User: The target is a type II toxin-antitoxin system VapC family toxin from a Kiritimatiellia bacterium.

Target sequence: MIAVLDASVAVEILLQRKHADLLGARVIDAEWVLVPSVYTSELCNVFWKYHMHSRQTMTREICEHLIAKGMALPDTVADDRELYREAFAMACACTSTVYDMMYLVLARRNSAHLLTMDRKLRKIASTHDVQVMQD

Starting binder: MDDDESEELQKAIEEFLKAARKAADDDDDDDDDDKPRKSKVTRLVIIMEIIADNFEIASAESGGSDSDSVVHSVRPRIDFYFDHFFDDR

Predicted structure:
């Protein structure tokens, strides 16, 4: 299968949270792992927040290392400039963020499974013929 | 003492990866220089390294005095990926 990886899933894996084993297995099994360009900024911002809130545990060096691993998970970073028109239209239609619709649009264009921890995004994806992971 | 338990975890990861490479080796000898899509073994390596990173974080939080407990929490994750990688055939 082809997978689109949401930053929320990457963070679940990178921090080895409750669902990391199942999500990691899906990433291993994927033939192709895609992300939109916004994934990079979202990933960095998540770890910046962890560093700012837990400096002794989530040191700058640890965060930089985990970000690099998170950037190694996808195979391809799709250009948001190829996605933005459709993502904006979908965001308007679904009353969702453009950021989330970048992931959905990328997944739909590639007939990919959308891997996300966001329940609202999973529901929107299901109603638009995009397969999602089961809970 | 803590180095010994960290070394045992690293050994377990290395032995697992060795077995995975051996099992995948029959038609996937791709030293190809152009690989935009990662192999399953490469993805497994990345995930095992993430697990190792989390072990180091947890050990640092405990001050290194509770390394045996951290190893016990990490080992089931290694076993999960071993079973998944080999049993999903």
């Amino acid at each position: 299968m082809i997978a689109v990886l949401d930053a929320s899933v990457a963070v679940e894996i990178l921090l080895q949270r409750k669902h990391a084993d199942l999500l990691g297995a899906r990433v291993i099994d994927a033939e192709w792992v895609l992300v939109p360009s916004v994934y990079t900024s979202e990933l960095c911002n998540v770890f910046w927040k962890y560093h700012m809130h837990s400096r002794q545990t989530m040191t700058r060096e640890i965060c930089e290392h985990l970000i690099a691993k998170g950037m190694a998970l996808p195979d391809t970073v799709a250009d948001d400039r190829e996605l933005y028109r459709e993502a904006f239209a979908m965001a308007c239609a679904c009353t969702s963020t453009v950021y989330d619709m970048m992931y959905l649009v990328l997944a739909r264009r590639n007939s990919a499974h959308l891997l996300t921890m966001d329940r609202k995004l999973r529901k929107i994806a299901s109603t638009h013929d995009v397969q999602v992971m089961q809970d | 003492m803590d180095d010994d338990e960290s070394e045992e975890l690293q050994k377990a990861i290395e032995e697992f990866l060795k077995a995975a490479r051996k099992a995948a080796d029959d038609d996937d000898d791709d030293d190809d220089d152009d690989k935009p899509r990662k192999s399953k073994v490469t993805r497994l390596v990345i995930i095992m390294e993430i697990i190792a990173d989390n072990f180091e974080i947890a050990s640092a939080e405990s001050g290194g005095s509770d390394s045996d407990s951290v190893v016990h929490s990490v080992r089931p994750r290694i076993d999960f990926y071993f079973d998944h990688f080999f049993d999903d055939r």

All structures and outcomes here are model predictions, not experimental measurements.

With the starting binder as the reference, what does R37N+I50D do? Its loop residue R37 rests on target W32, and I50, in helix 2, on target I13, L14 and K69.

Model: Computed binding goes down sharply, and the mutant has no reliable pose. Putting a charge against the target's greasy I13 and L14 is the likely cost, though R37N may contribute.

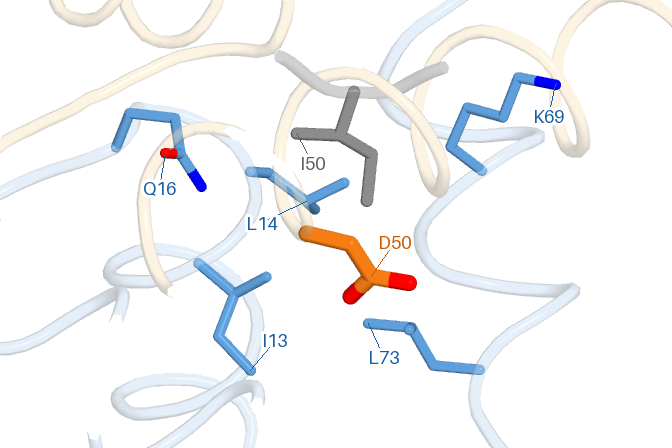
I50D laid onto the reference pose near target I13, L14 and K69, with the old side chain gray, the new one orange and target residues blue. Only one of the repeated predictions is pictured each time, with dashes for its possible hydrogen bonds; a bond that most other predictions lack is treated as absent in the text.

User: What about E49F+I50E? Binder E49 forms a salt bridge with target K69, next to the patch I50 covers.

Model: Predicted affinity falls steeply, again without a dependable pose. The mutant gives up the salt bridge partner and puts another acid at position 50. Both failures suggest that position needs a hydrophobic side chain, although neither isolates it.

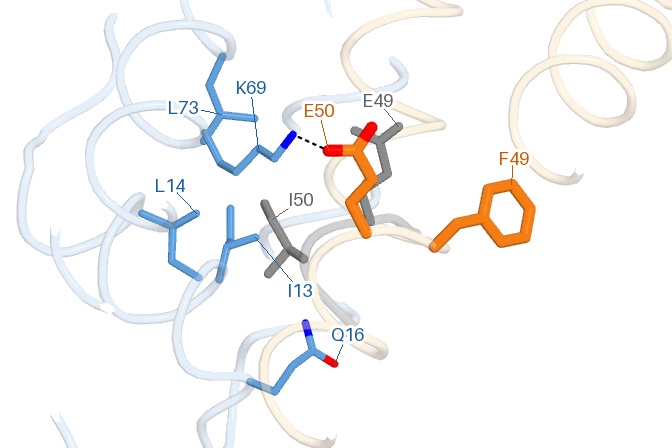
E49F+I50E, with target I13, L14, Q16, K69 and L73.

User: Binder N54 hydrogen-bonds to the backbone of target L14 and lies against L15 and Q16. How does N54F fare?

Model: Predicted affinity is about unchanged, so the reference stays. The ring keeps the contact with target L15 and Q16, and its larger nonpolar surface may offset the lost hydrogen bond.

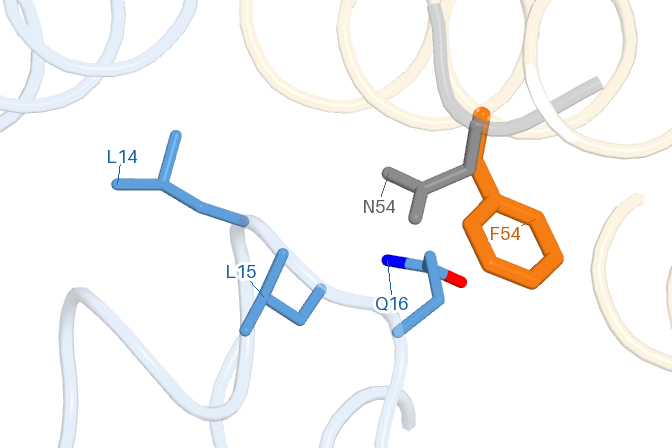
N54F beside target L14, L15 and Q16.

User: And D53I? The binder's aspartate, in helix 2, hydrogen-bonds to target H65.

Model: Computed binding goes up, and this mutant becomes the reference. I53 nestles against target H65, L66 and K69. A ring, a leucine and the carbon stem of a lysine offer a largely nonpolar surface, which probably suits isoleucine better than an acid that must shed water.

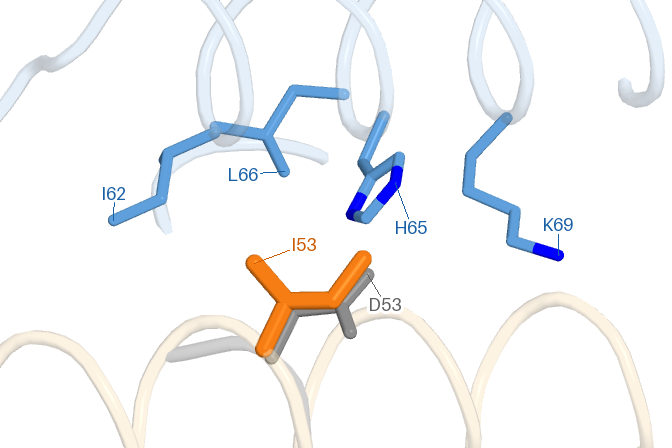
D53I with target I62, H65, L66 and K69.

User: What happens with E15D+K40Q? Binder E15, in helix 1, has no lasting target contact, while K40, in helix 2, leans on target I28 and D29.

Model: Predicted affinity increases, and both mutations are carried forward. Q40 stays on target I28 and hydrogen-bonds to D29, while binder D15 remains off the interface. Elsewhere, binder I46 gains target K69, R37 leaves target W32, and K38 loses its bonds to the backbone of target A72 and P74. The glutamine's hydrogen bond may help, but the credit belongs to the pair.

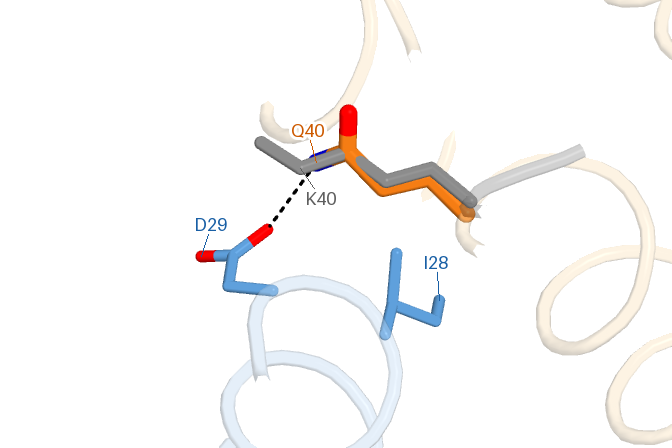
K40Q next to target I28 and D29.

User: Neither binder D32, in a loop, nor F82, in helix 3, touches the target consistently. What does D32K+F82K do?

Model: The predicted effect is positive, making this the new reference. Neither lysine makes a steady target contact, so the contacts don't explain the gain.

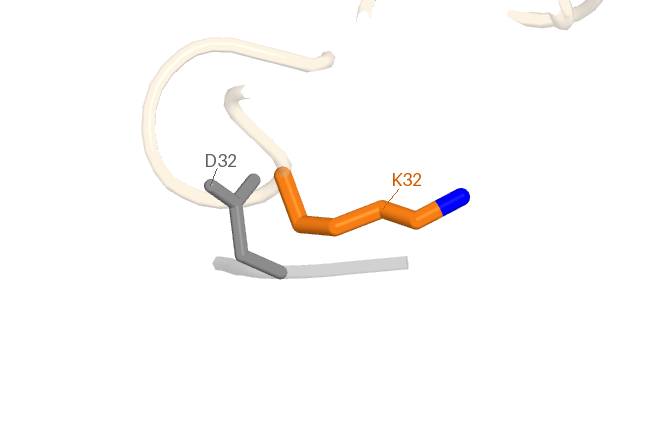
D32K, with no target residue close enough to draw.

User: How about P36I? This binder loop proline has no stable contact with the target.

Model: Predicted affinity decreases. I36 reaches target E31, but binder R37 loses the hydrogen bonds it makes in the reference to the backbone of target D29 and A30, and binder Q40 switches from the side chain of D29 to its backbone. Proline's rigidity may help hold the loop in place.

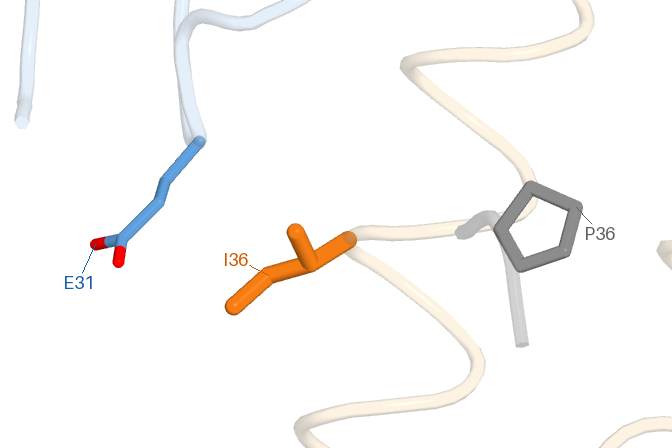
P36I near target E31, with the old binder laid onto the new pose.

User: In helix 2, binder R43 lies on target V27 and I28, hydrogen-bonds to their backbone and that of A30, and pairs with D75. Binder I57 touches target I62. What comes of R43E+I57T?

Model: Computed binding goes far down, with no trustworthy pose. Glutamate cannot donate arginine's hydrogen bonds and would repel target D75, a plausible main cause. Threonine also offers target I62 less nonpolar surface, and the two effects can't be separated.

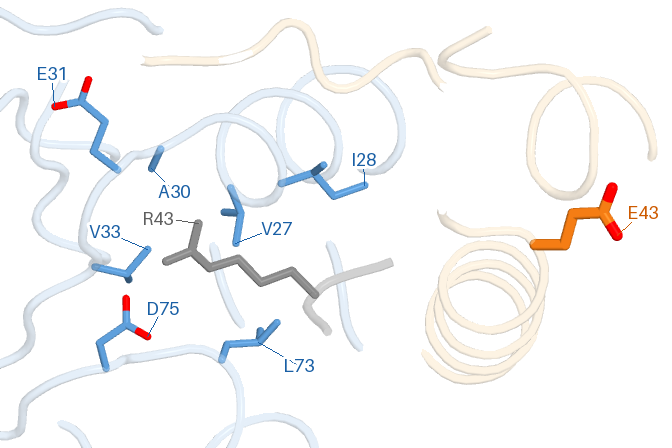
R43E laid onto the reference pose, near target V27, I28, A30 and D75.

User: What of I46T alone? Binder I46 sits against target K69, A72 and L73.

Model: Predicted affinity falls. T46 keeps target K69 and L73 but loses A72, and the hydrogen bonds of binder R37 and Q40 are disturbed too. A smaller, more polar side chain probably covers this hydrophobic patch less well.

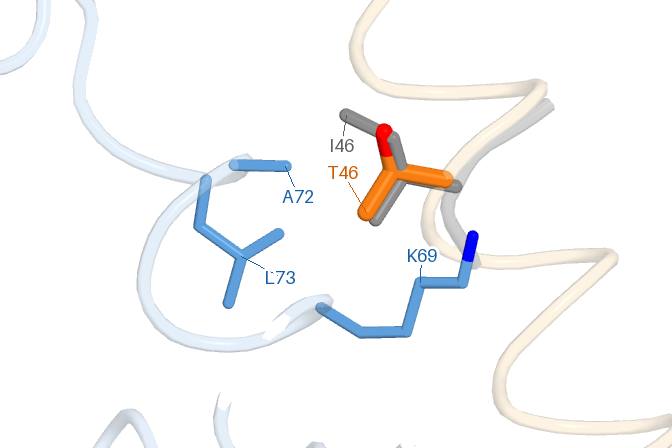
I46T with target K69, A72 and L73.

User: And P36I+F85M? Binder P36 has no regular contact, and F85, in helix 3, only grazes target I28.

Model: The predicted effect is negative. M85 settles against target I28 and I36 against target E31, while binder R37 again loses its backbone bonds. P36I is unfavorable by itself, so it may account for the drop; methionine does not rescue it.

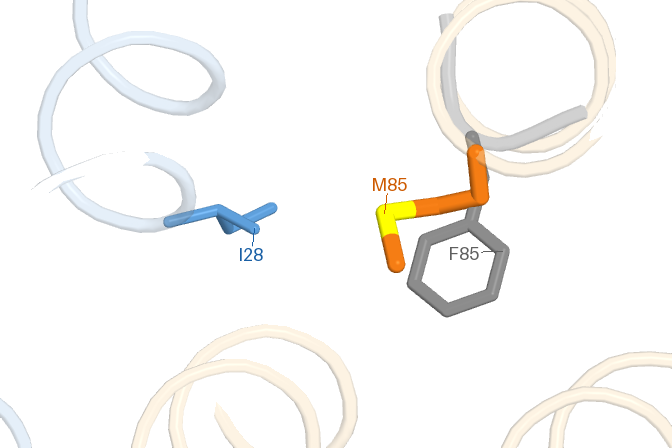
F85M beside target I28.

User: In helix 3, binder R77 bonds to the backbone of target Q16 and R17 and forms a salt bridge with D21. Binder Y81 bonds to the backbone of target A20 and D21 and lies over D21, G24 and I28. What does R77M+Y81F do?

Model: There is a large decrease in predicted affinity. M77 merely brushes target I28, and F81 has no steady contact. Without the arginine's charge and the tyrosine's hydroxyl, helix 3 seems to lose its anchorage around target D21.

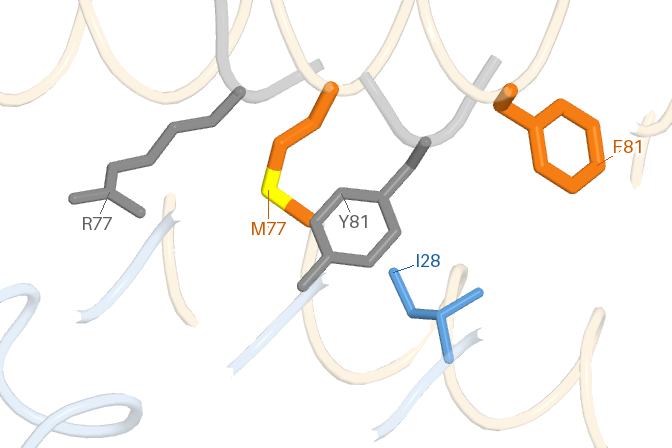
R77M+Y81F near target I28, with the old binder laid onto the new pose.

User: How does Q40Y+A60R compare? Binder Q40 touches target I28 and hydrogen-bonds to D29; A60, also in helix 2, makes no persistent contact.

Model: Computed binding goes down a long way. Y40 keeps target I28 but not the bond to D29, and R60 meets target I62. Binder R37 swaps its backbone bonds for contact with target W32. Either bulky replacement could be unsettling the fit.

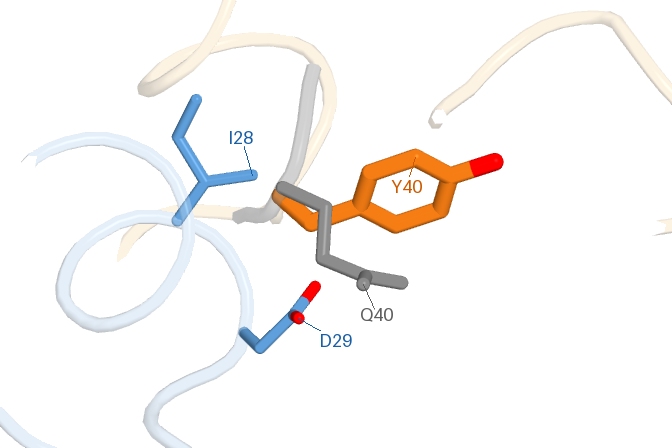
Q40Y with target I28 and D29.

User: Binder F80 rests on target D21 and A25, next to Y81 with its bonds to the target backbone. What about F80S+Y81F?

Model: Predicted affinity falls markedly. S80 has no steady contact, F81 retains only target I28, and binder R77 loses its bond to the backbone of target Q16. Both mutants containing Y81F fare badly, which hints that the hydroxyl matters, but losing the ring at position 80 could be costly too.

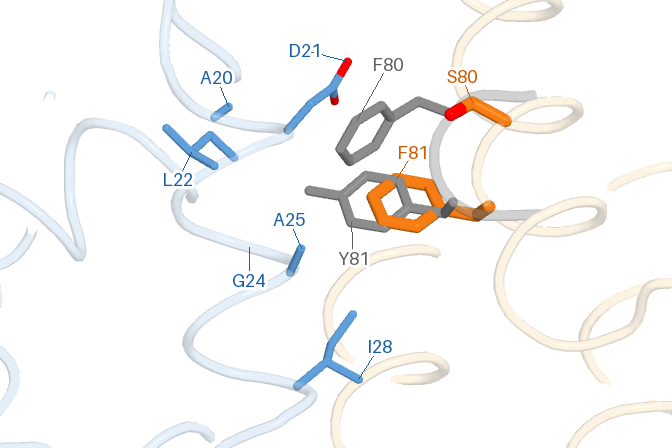
F80S+Y81F, with target A20, D21, L22, G24, A25 and I28.

User: Binder E61, in helix 2, touches target T57. What does E61Q change?

Model: The predicted effect is roughly neutral, and the reference is kept. Q61 touches target T57 just as glutamate does, suggesting that the charge matters little here.

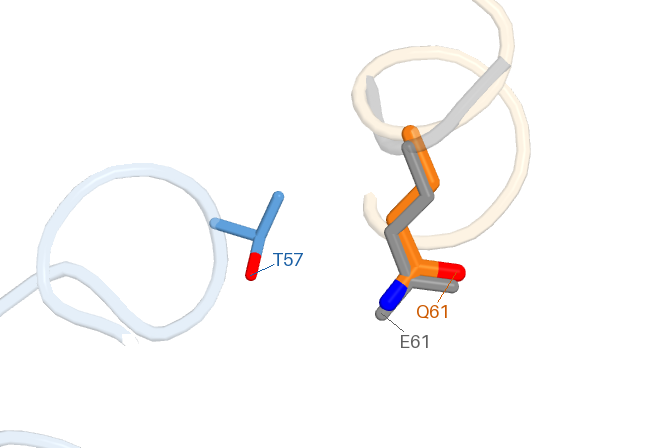
E61Q beside target T57.

User: And I51Q+R89K? Binder I51, in helix 2, lies against target Q16, and the C-terminal R89 forms a salt bridge with target D29.

Model: Predicted affinity decreases greatly. Yet Q51 still touches target Q16 and adds a hydrogen bond to it, and K89 keeps the salt bridge. The contacts don't account for the drop, though losing a hydrophobic side chain at position 51 may play a part.

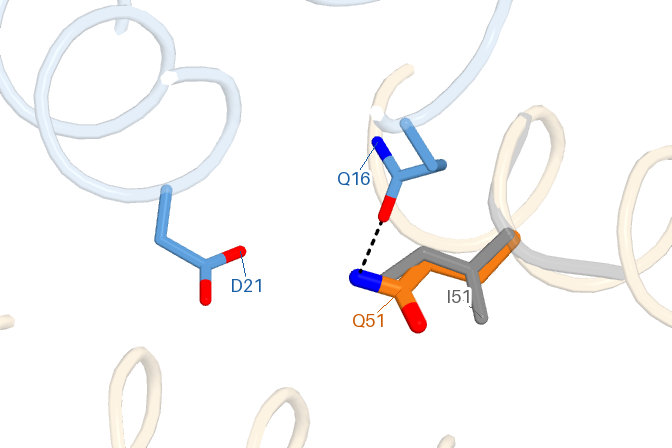
I51Q near target Q16 and D21.

User: What happens with E61D+R77Y? Binder E61 meets target T57, and R77 holds target Q16, R17 and D21.

Model: The predicted effect is strongly negative. Binder D61 hardly reaches target T57, and Y77 makes no stable contact. Like methionine, tyrosine cannot form the salt bridge with target D21. That is the likelier cause, although the shorter side chain at position 61 may add to it.

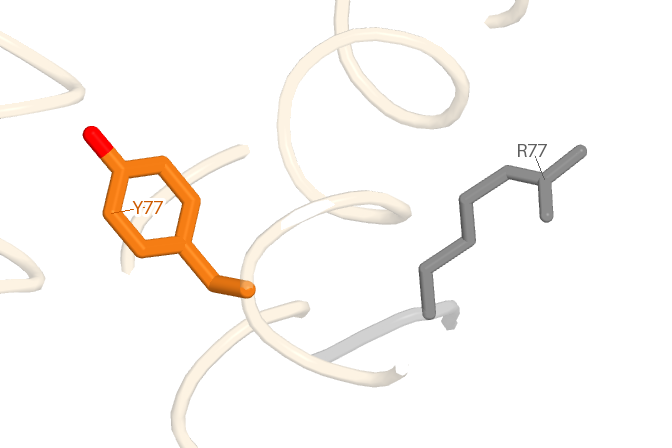
R77Y with the old binder laid onto the new pose and no target residue close enough to draw.

User: In the binder's loop, D30 has no lasting contact, while R37 bonds to the backbone of target D29 and A30. How does D30S+R37Y do?

Model: Computed binding goes down. Neither new residue holds on to the target, and binder Q40 shifts to the backbone of target D29. Tyrosine probably cannot replace arginine as a flexible hydrogen-bond donor, though D30S is not tested separately.

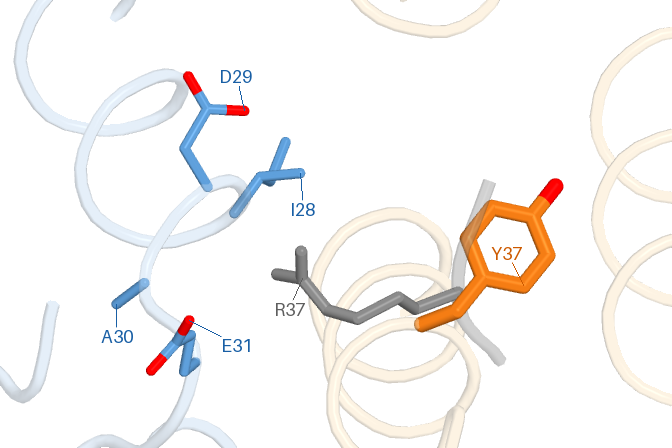
R37Y with target I28, D29, A30 and E31.

User: Binder H84, in helix 3, touches target A25 and D29 and hydrogen-bonds to the latter. What does H84L do?

Model: Predicted affinity falls. L84 keeps only target A25, and binder Q40 also loses its bond to target D29. Leucine has nothing to offer a carboxylate, so this spot appears to prefer a polar partner.

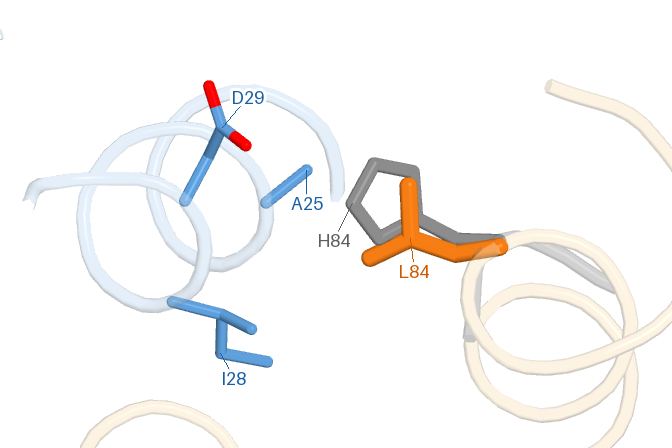
H84L beside target A25, I28 and D29.

User: Which design is best overall?

Model: The reference carrying E15D+D32K+K40Q+D53I+F82K. Its predicted affinity is far above that of the starting binder, and its interface is modelled with confidence.

Final binder: MDDDESEELQKAIEDFLKAARKAADDDDDDDKDDKPRKSQVTRLVIIMEIIAINFEIASAESGGSDSDSVVHSVRPRIDFYKDHFFDDR

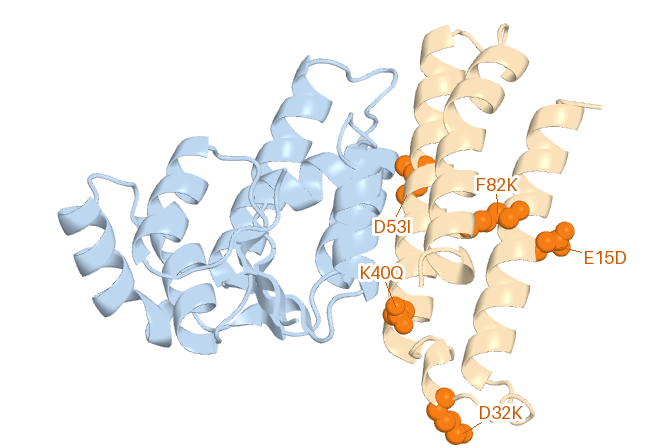
The final complex, with the target pale blue, the binder pale orange and side chains that differ from the start as orange spheres.

User: So what does this target want from a binder?

Model: The predictions favor a hydrophobic face on binder helix 2: I46 against target A72 and L73, I50 against target I13 and L14, and I53 against target H65, L66 and K69. Single mutations support positions 46 and 53, whereas the case for I50, and for keeping I51, rests on paired ones.

Around that face, they favor partners for the target's acids and exposed backbone: binder R43 at target D75, R77 at D21, Q40 and H84 at D29, and R37 and Y81 at backbone groups. Binder F80 supplies a ring over target A25. Of these, only H84 is tested alone. Binder position 54 tolerates phenylalanine, and 61 glutamine.

The predictions argue against acids at binder positions 43 and 50, threonine at 46, isoleucine in place of the loop proline at 36, and replacements that strip the charge or hydrogen-bond donors from 77, 81 and 84.